Client: The target is a TraR/DksA family transcriptional regulator, with this sequence: MNDRKAELETLRADLKARLSRFEAHQHREGGALDKDFEEQATQTQNDEVVDSLETETRTELAQIERALERINNGVGDECETCGEAIDPRRLQVLPYTTLCVDCAED

The starting binder is a nanobody: QVQLQESGGGLVQAGGSLRLSCAVSGITISHYWMYWYRQAPGKQRELVAIILVLGSTAYADSAKGRFTISRDNTKNTVYLQMDNLKPEDTAVYYCNAQTASENYWGQGTQVTVSS

Modelled complex:
């Protein structure tokens, strides 16, 4: 289990940073809105995409935090639905998963 | 060194389909938001599709229902399946990889849709 927790912690930090920029945008508190979100590419014609990204970012962050909590509680390698061990190869490719392949397919 | 290499572009008739690929080296895409952008001559670069770290997706209105972004982390590759292509989809398509602090671009692949 090589650095699964460290990988998730890096992802969490990155998503938190991205989310705080979306929150500043919606509240117009950060001033320099969207500079890092930005650039040439994220032009204003797709404000609906920005709102969707915030929602999806919150969802993904929650999944990462749940996986980290389970790792910290010593159950990070057990399927949360059926209780069986999650394949270590699956955890390597999908460090955030809390489900074995059978339960995830449902 | 990070490289993003797009491929799969070309000439196609309206109504046709193409699948673009973005092969990535130097980073592991599983930690990146992966984007497809496009730029037609004389226009600003515009977002087409995004796939987030855990696989959630978002699409520009112009792409919704016709384009599908996906990725294969084991091949370190991102895809854009484009169906029901229209002449207005003609553009250079760019792959882009981002974190909060990193931003990498590919060189682009030309897509030309004839009427």
């Amino acid at each position: 289990m090589n650095d699964r927790k460290a990988e998730l912690e890096t992802l969490r930090a990155d998503l938190k940073a991205r989310l705080s920029r979306f929150e500043a945008h919606q509240h117009r508190e950060g001033g320099a809105l969207d500079k890092d979100f930005e650039e040439q590419a994220t032009q204003t014609q797709n404000d609906e995409v920005v709102d969707s990204l915030e929602t999806e970012t919150r969802t993904e962050l929650a999944q990462i935090e749940r996986a980290l909590e389970r790792i910290n509680n010593g159950v990070g390698d057990e399927c949360e639905t059926c209780g069986e061990a999650i394949d270590p190869r699956r955890l390597q490719v999908l460090p955030y998963t809390t489900l074995c392949v059978d339960c995830a397919e449902d | 060194q990070v490289q993003l290499q797009e491929s799969g572009g070309g000439l196609v008739q309206a109504g046709g389909s193409l699948r673009l690929s973005c092969a990535v080296s130097g980073i592991t895409i599983s930690h990146y938001w992966m984007y497809w952008y496009r730029q037609a001559p004389g226009k600003q670069r515009e977002l087409v599709a995004i796939i987030l770290v855990l696989g959630s997706t978002a699409y520009a209105d112009s792409a919704k229902g016709r384009f599908t972004i996906s990725r294969d982390n084991t091949k370190n590759t991102v895809y854009l399946q484009m169906d029901n292509l229209k002449p207005e989809d003609t553009a250079v398509y760019y792959c882009n990889a981002q974190t909060a602090s990193e931003n990498y671009w590919g060189q682009g692949t030309q897509v030309t849709v004839s009427s």

Where does it sit?

Consultant: On a mostly helical surface, where the target's Leu11, Leu15, Leu53 and Ile64 lie among charged residues such as Glu7, Arg18, Glu56 and Glu60. All three CDR loops make contact. Numbering is sequential along each chain, rather than by an antibody scheme. Every structure and binding outcome here is a computed prediction, not a measurement.

Client: Each step mutates the best design so far, initially the starting nanobody. Does L54S hurt binding?

Consultant: Yes, it is predicted to hurt badly. The binder's Leu54, in CDR2, nestles against the target's Glu60, Gln63, Ile64 and Tyr96 while its backbone hydrogen-bonds to Glu60. With serine, no reliable pose emerges, probably because a small polar side chain cannot fill that space.

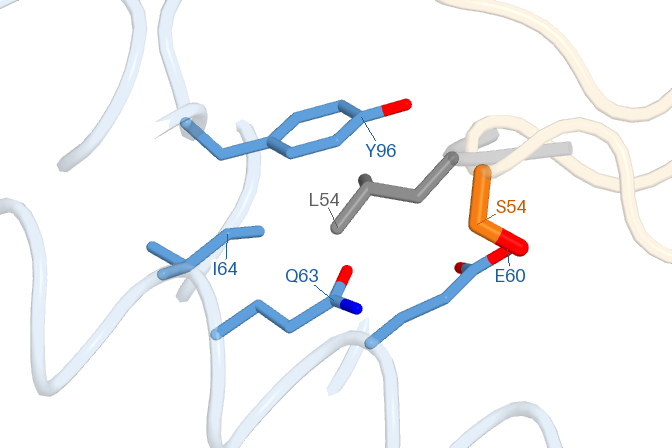
L54S with the target's Glu60, Gln63, Ile64 and Tyr96; close-ups show old side chains in gray, new ones in orange and target residues in blue. Dashes in these pictures mark polar contacts in a single prediction; the text counts only contacts that most of the models share.

Client: Up, down or flat: binding after V53T, L54I and A100M?

Consultant: Predicted flat, so they are not kept. The binder's Thr53 and Ile54 preserve their predecessors' contacts, suggesting that similar shapes suffice. In CDR3, Met100 reaches the target's Ala17, Arg18 and Arg21 but gives up Ala100's backbone hydrogen bond to the target's Asp14.

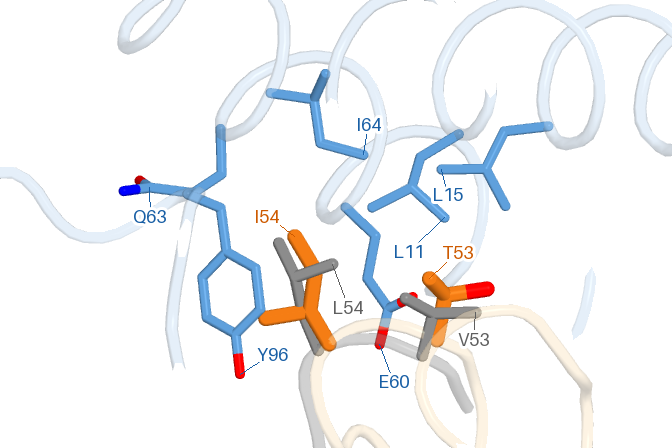
L54I and V53T with the target's Leu11, Glu60, Ile64 and Tyr96.

Client: If we swap in I50M, does the binder hold on any differently?

Consultant: Yes, its predicted hold weakens. The binder's Ile50, in CDR2, rests on the target's Leu53, and methionine leaves the pose uncertain. Both are hydrophobic, so isoleucine's compact, branched shape may be what matters.

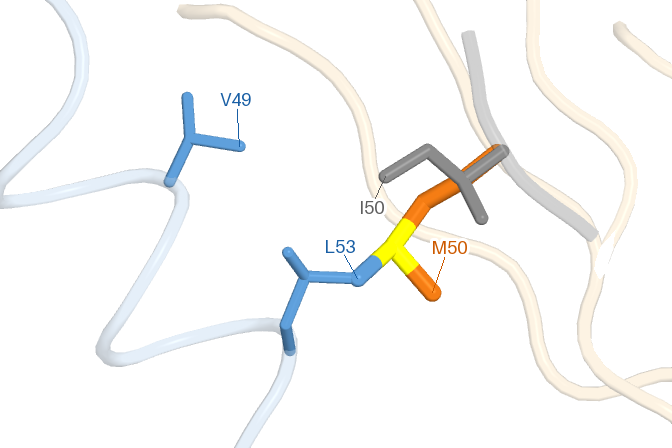
I50M with the target's Val49 and Leu53.

Client: Is Y35S with L52K and A58G a gain or a loss?

Consultant: A predicted loss, with no dependable pose. The binder's Leu52 lies against the target's Leu53, Glu56 and Glu60, whereas its Tyr35 and Ala58 only graze the surface. Lysine might seem suited to those glutamates, but it may fit worse than leucine. The mutations cannot be judged separately.

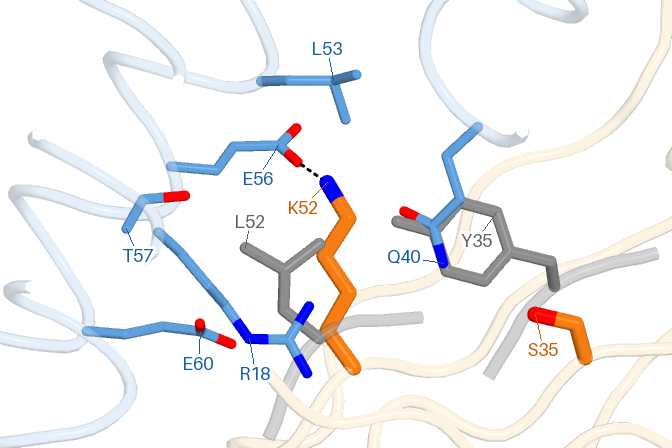
L52K and Y35S with the target's Arg18, Leu53, Glu56 and Glu60.

Client: Would W33Q, L54F and T99E mature affinity?

Consultant: No, predicted affinity erodes sharply, and the pose is unresolved. The binder's Trp33, in CDR1, covers the target's Leu15, Arg18, Phe22, Leu53 and Thr57, a largely nonpolar patch that glutamine seems unlikely to suit. Enlarging binder position 54, or charging position 99, whose backbone bonds to the target's Arg18, could also contribute.

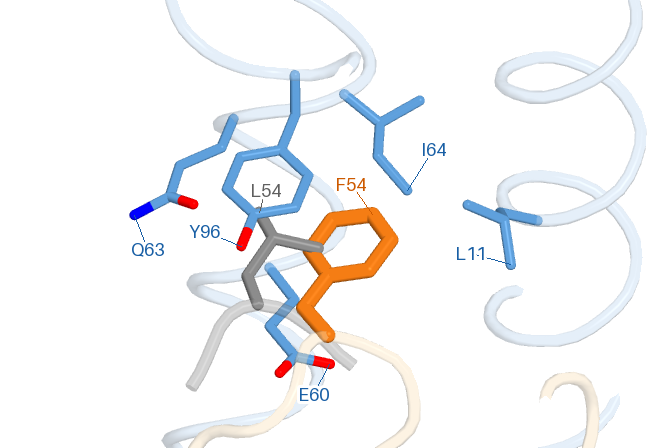
L54F with the target's Leu11, Glu60, Ile64 and Tyr96.

Client: Is the S30H, H31V and L54F variant predicted to bind more strongly?

Consultant: No, more weakly. The binder's His30 gains a hydrogen bond to the target's Glu7, but Val31 loses the one His31 made. Phe54 keeps leucine's partners, yet the binder's Gly55 and Ser56 lose their hydrogen bonds to the target's Glu60. The larger ring may displace the loop, though that is not isolated.

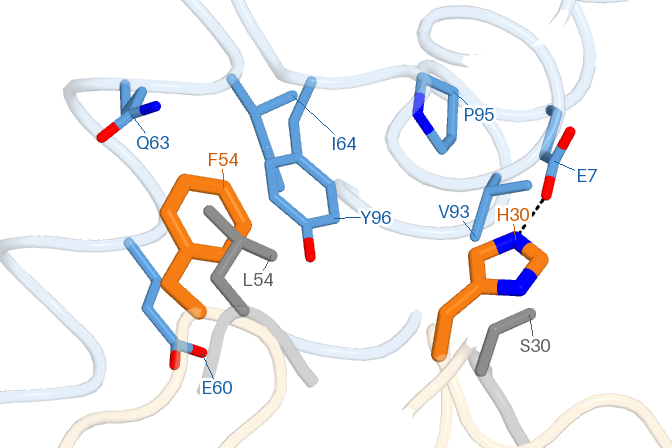
L54F and S30H with the target's Glu7, Glu60, Pro95 and Tyr96.

Client: Do L54Q and A100G hurt binding?

Consultant: Yes, severely in the prediction, which gives no trustworthy pose. Glutamine brings a polar amide to where leucine meets the target's Ile64 and Tyr96, echoing the serine result. Glycine may also loosen CDR3 where its backbone bonds to the target's Asp14.

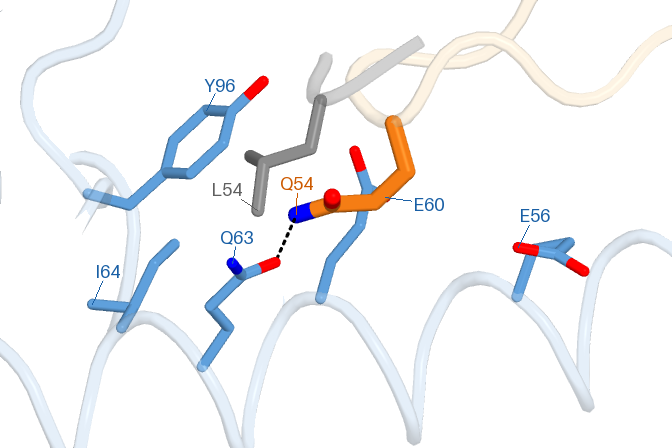
L54Q with the target's Glu60, Gln63, Ile64 and Tyr96.

Client: Up, down or flat after S30R?

Consultant: Up in the prediction, making this the best design so far. The binder's Ser30, in CDR1, has no lasting contact. Arginine forms a salt bridge with the target's Glu7, hydrogen-bonds to the backbone of Gln92 and lies against Pro95. Its length and positive charge plausibly engage surface that serine cannot reach.

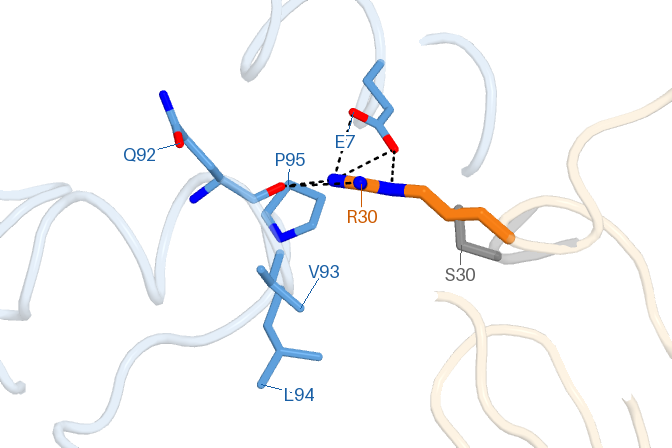
S30R with the target's Glu7, Gln92 and Pro95.

Client: If we swap in W33F and S56R, does the hold change?

Consultant: Yes, it is predicted to hold better, and both carry forward. The binder's Phe33 still covers the target's Leu15, Arg18 and Leu53, though no longer Phe22 or Thr57. In CDR2, Arg56 trades serine's side-chain hydrogen bonds for a salt bridge with the target's Glu56 and added contact with Thr59. That suits an acidic stretch, but either mutation could supply the gain.

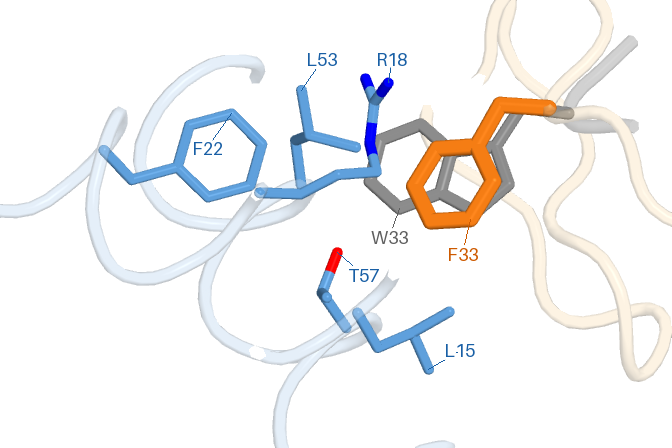
W33F with the target's Leu15, Arg18, Phe22, Leu53 and Thr57.

Client: Is reverting with R30S a gain or a loss?

Consultant: Seemingly neither, a predicted wash, so the binder's Arg30 stays. Serine gives up the target's Glu7, Gln92 and Pro95, and the binder's His31 slips off the target's Leu11. The contacts don't explain why this costs so little; arginine may matter less in this background.

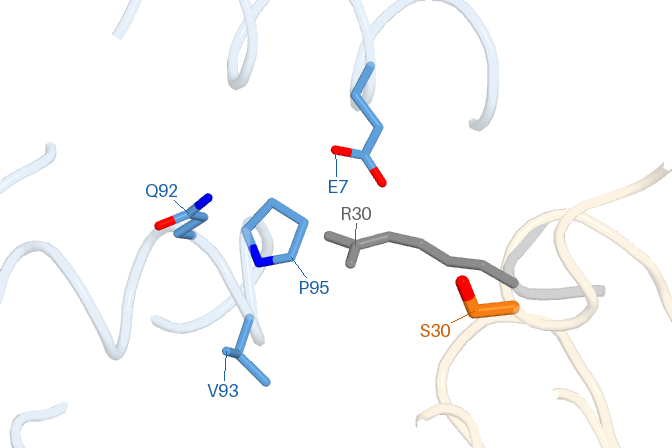
R30S with the target's Glu7, Gln92 and Pro95.

Client: Would R30L, I50M and L54F count as affinity-maturing?

Consultant: No, predicted affinity falls steeply, and no pose is convincing. Leucine cannot form a salt bridge with the target's Glu7, I50M is already unfavorable alone, and phenylalanine may crowd the space by the target's Ile64. Their separate shares are unknown.

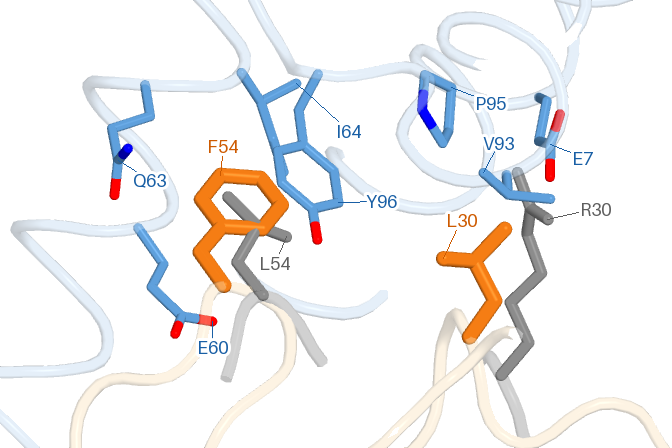
L54F and R30L with the target's Glu7, Glu60, Ile64 and Pro95.

Client: Is the H31R, L52Y and A100Y variant predicted to bind more strongly?

Consultant: No, far more weakly, without a settled pose. The binder's His31 fits against the target's Glu7 and Leu11, its Leu52 against the helix carrying the target's Glu56, and its Ala100 backbone against the target's Asp14 and Arg21. Each replacement is larger, so crowding is plausible.

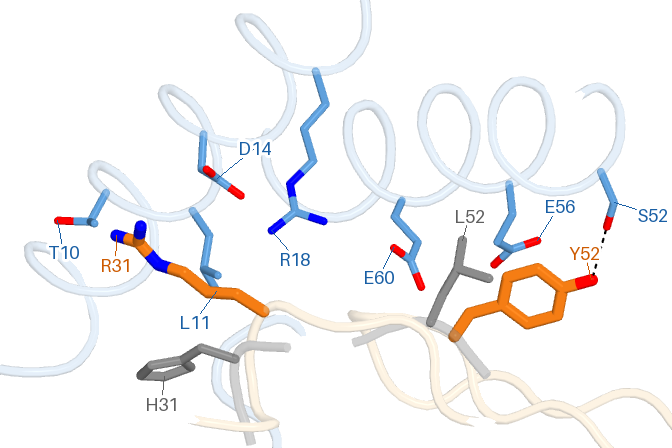
L52Y and H31R with the target's Leu11, Asp14, Glu56 and Glu60.

Client: Does N103D hurt binding?

Consultant: No, predicted binding is essentially unchanged, and it is not adopted. The binder's Asn103, in CDR3, has no regular partner, and aspartate only brushes the target's Phe37. This position appears peripheral.

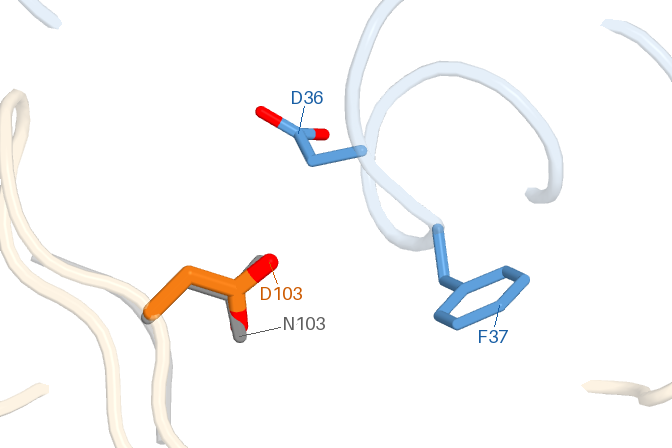
N103D with the target's Asp36 and Phe37.

Client: Up, down or flat after L52D?

Consultant: Far down in the prediction, with no reliable pose. The binder's Leu52 sits against the target's Leu53, Glu56, Thr57 and Glu60. Aspartate probably both loses nonpolar contact and repels the glutamates. A hydrophobic side chain can suit an acidic helix, since glutamates have nonpolar stems.

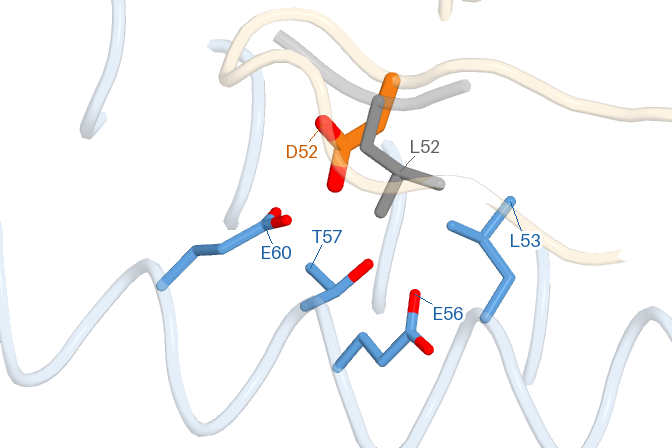
L52D with the target's Leu53, Glu56, Thr57 and Glu60.

Client: If we swap in V53F, A58V and N103S, does the binder hold on differently?

Consultant: Yes, the predicted hold improves, and this becomes the best design so far. The binder's Phe53 extends valine's contact with the target's Leu11 to Asp14 and Leu15. Its Val58 spreads from the target's Ser52 to Leu53 and Glu56, while Ser103 has no steady partner. Fuller hydrophobic contact is the likely reason, though no mutation is isolated.

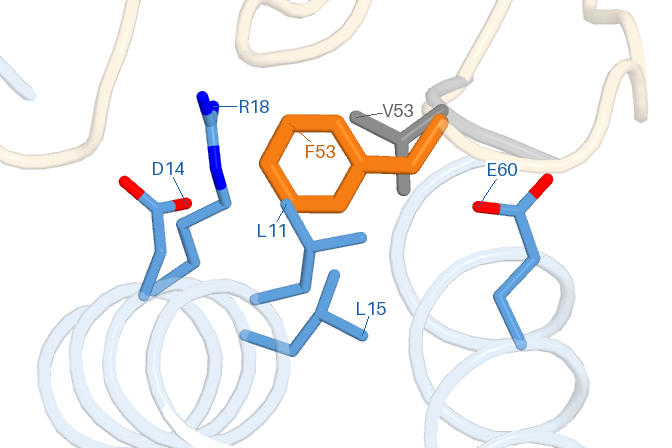
V53F with the target's Leu11, Asp14, Leu15 and Glu60.

Client: Is R30F with T99E a gain or a loss?

Consultant: A predicted loss. The binder's Phe30 touches the target's Glu7, Leu11, Pro95 and Tyr96 but forfeits arginine's salt bridge and hydrogen bond. Its Glu99 puts negative charge near the target's Asp14. Since losing arginine costs little in the earlier reversion, that repulsion is a reasonable suspect, though unproven.

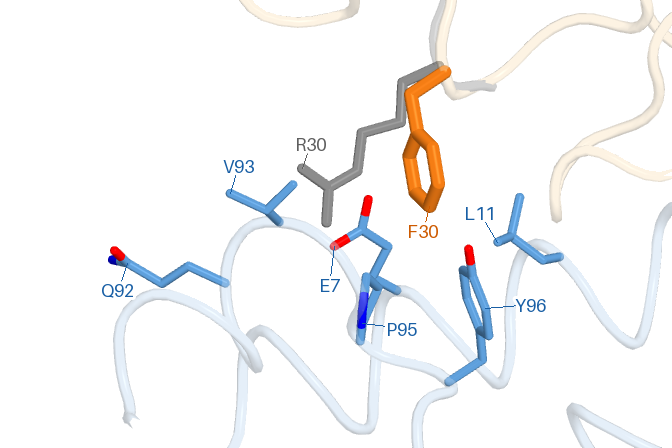
R30F with the target's Glu7, Leu11, Pro95 and Tyr96.

Client: Would R56L and Q98D mature affinity?

Consultant: No, predicted affinity stays flat, and neither is kept. The binder's Leu56 retains contact with the target's Glu56, Thr59 and Glu60 but loses the salt bridge. In CDR3, Asp98 gains one with the target's Arg18. These may cancel, or both may matter little.

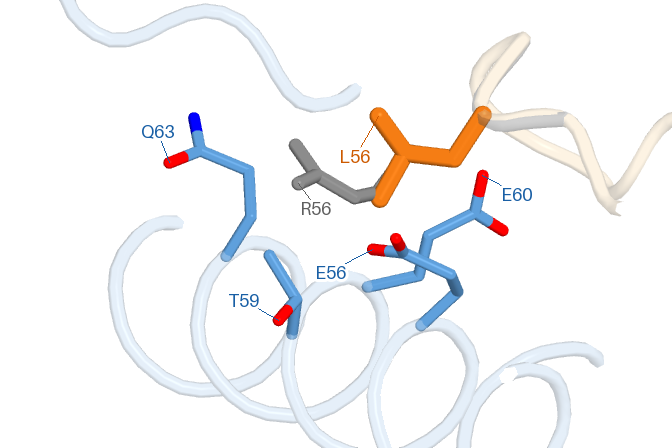
R56L with the target's Glu56, Thr59 and Glu60.

Client: Is the L52G, L54N and Y59L variant predicted to bind more strongly?

Consultant: No, much more weakly, and its pose is uncertain. The binder's Tyr59 only skims the target's Val49, so the likelier cause is removing both CDR2 leucines from the helix around the target's Glu60.

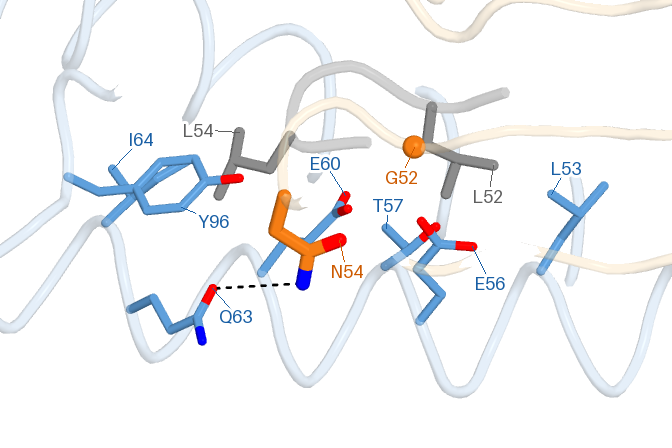
L54N and L52G with the target's Leu53, Glu60, Ile64 and Tyr96.

Client: Do R30N, I50P and L54D hurt binding?

Consultant: Yes, predicted binding drops heavily, with no credible pose. Asparagine lacks arginine's charge, proline may distort the binder's strand facing the target's Leu53, and aspartate would put negative charge beside the target's Glu60 in place of a well-fitting leucine.

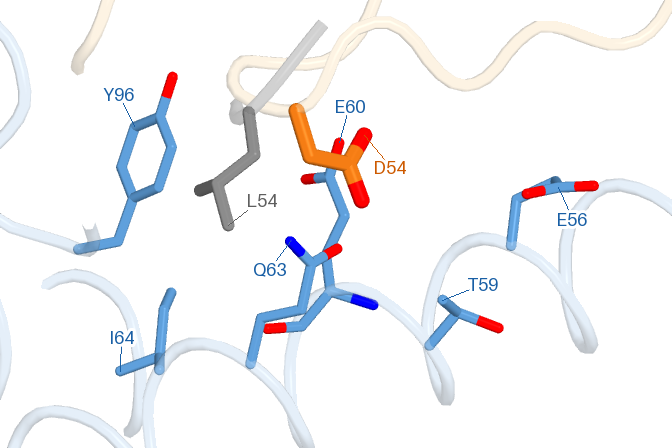
L54D, with the variant laid onto the earlier design's pose, beside the target's Glu60, Gln63, Ile64 and Tyr96.

Client: Which design is best overall?

Consultant: The one carrying S30R, W33F, V53F, S56R, A58V and N103S. It has a confidently modelled interface and is predicted to bind far better than the start: QVQLQESGGGLVQAGGSLRLSCAVSGITIRHYFMYWYRQAPGKQRELVAIILFLGRTVYADSAKGRFTISRDNTKNTVYLQMDNLKPEDTAVYYCNAQTASESYWGQGTQVTVSS

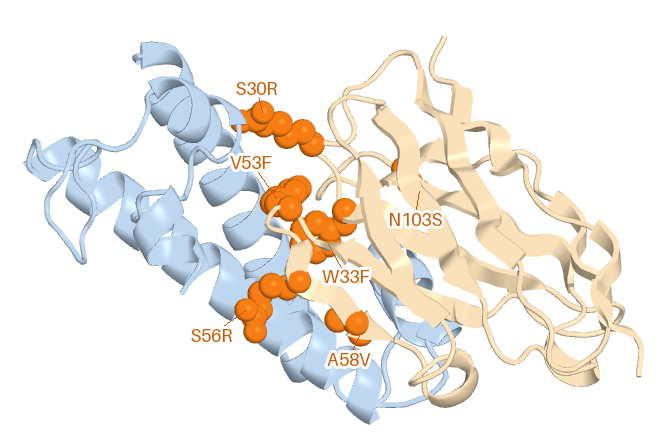
The final complex, with the target in pale blue, the binder in pale orange and side chains that differ from the start as orange spheres.

Client: What does this target want from a binder?

Consultant: The predictions favor a hydrophobic CDR2 whose backbone hydrogen-bonds to the target's Glu60. On the binder, that means leucine, or perhaps isoleucine, at 54, leucine at 52 and isoleucine at 50. They also favor designs with aromatic rings at 33 and 53 over the target's Leu15 and its neighbors, and valine at 58 against the target's Leu53.

Around that core, the favored binder keeps His31 by the target's Glu7 and CDR3 backbone bonds to the target's Asp14, Arg18 and Arg21. Arginines at binder positions 30 and 56 complement the target's Glu7 and Glu56, although neither looks indispensable.

The predictions argue against small or polar residues at binder positions 52 and 54, methionine at 50, and acidic side chains facing the target's Glu60 or, less certainly, Asp14. Bulky rings at binder positions 52 and 54 also look risky, though they appear only alongside other mutations.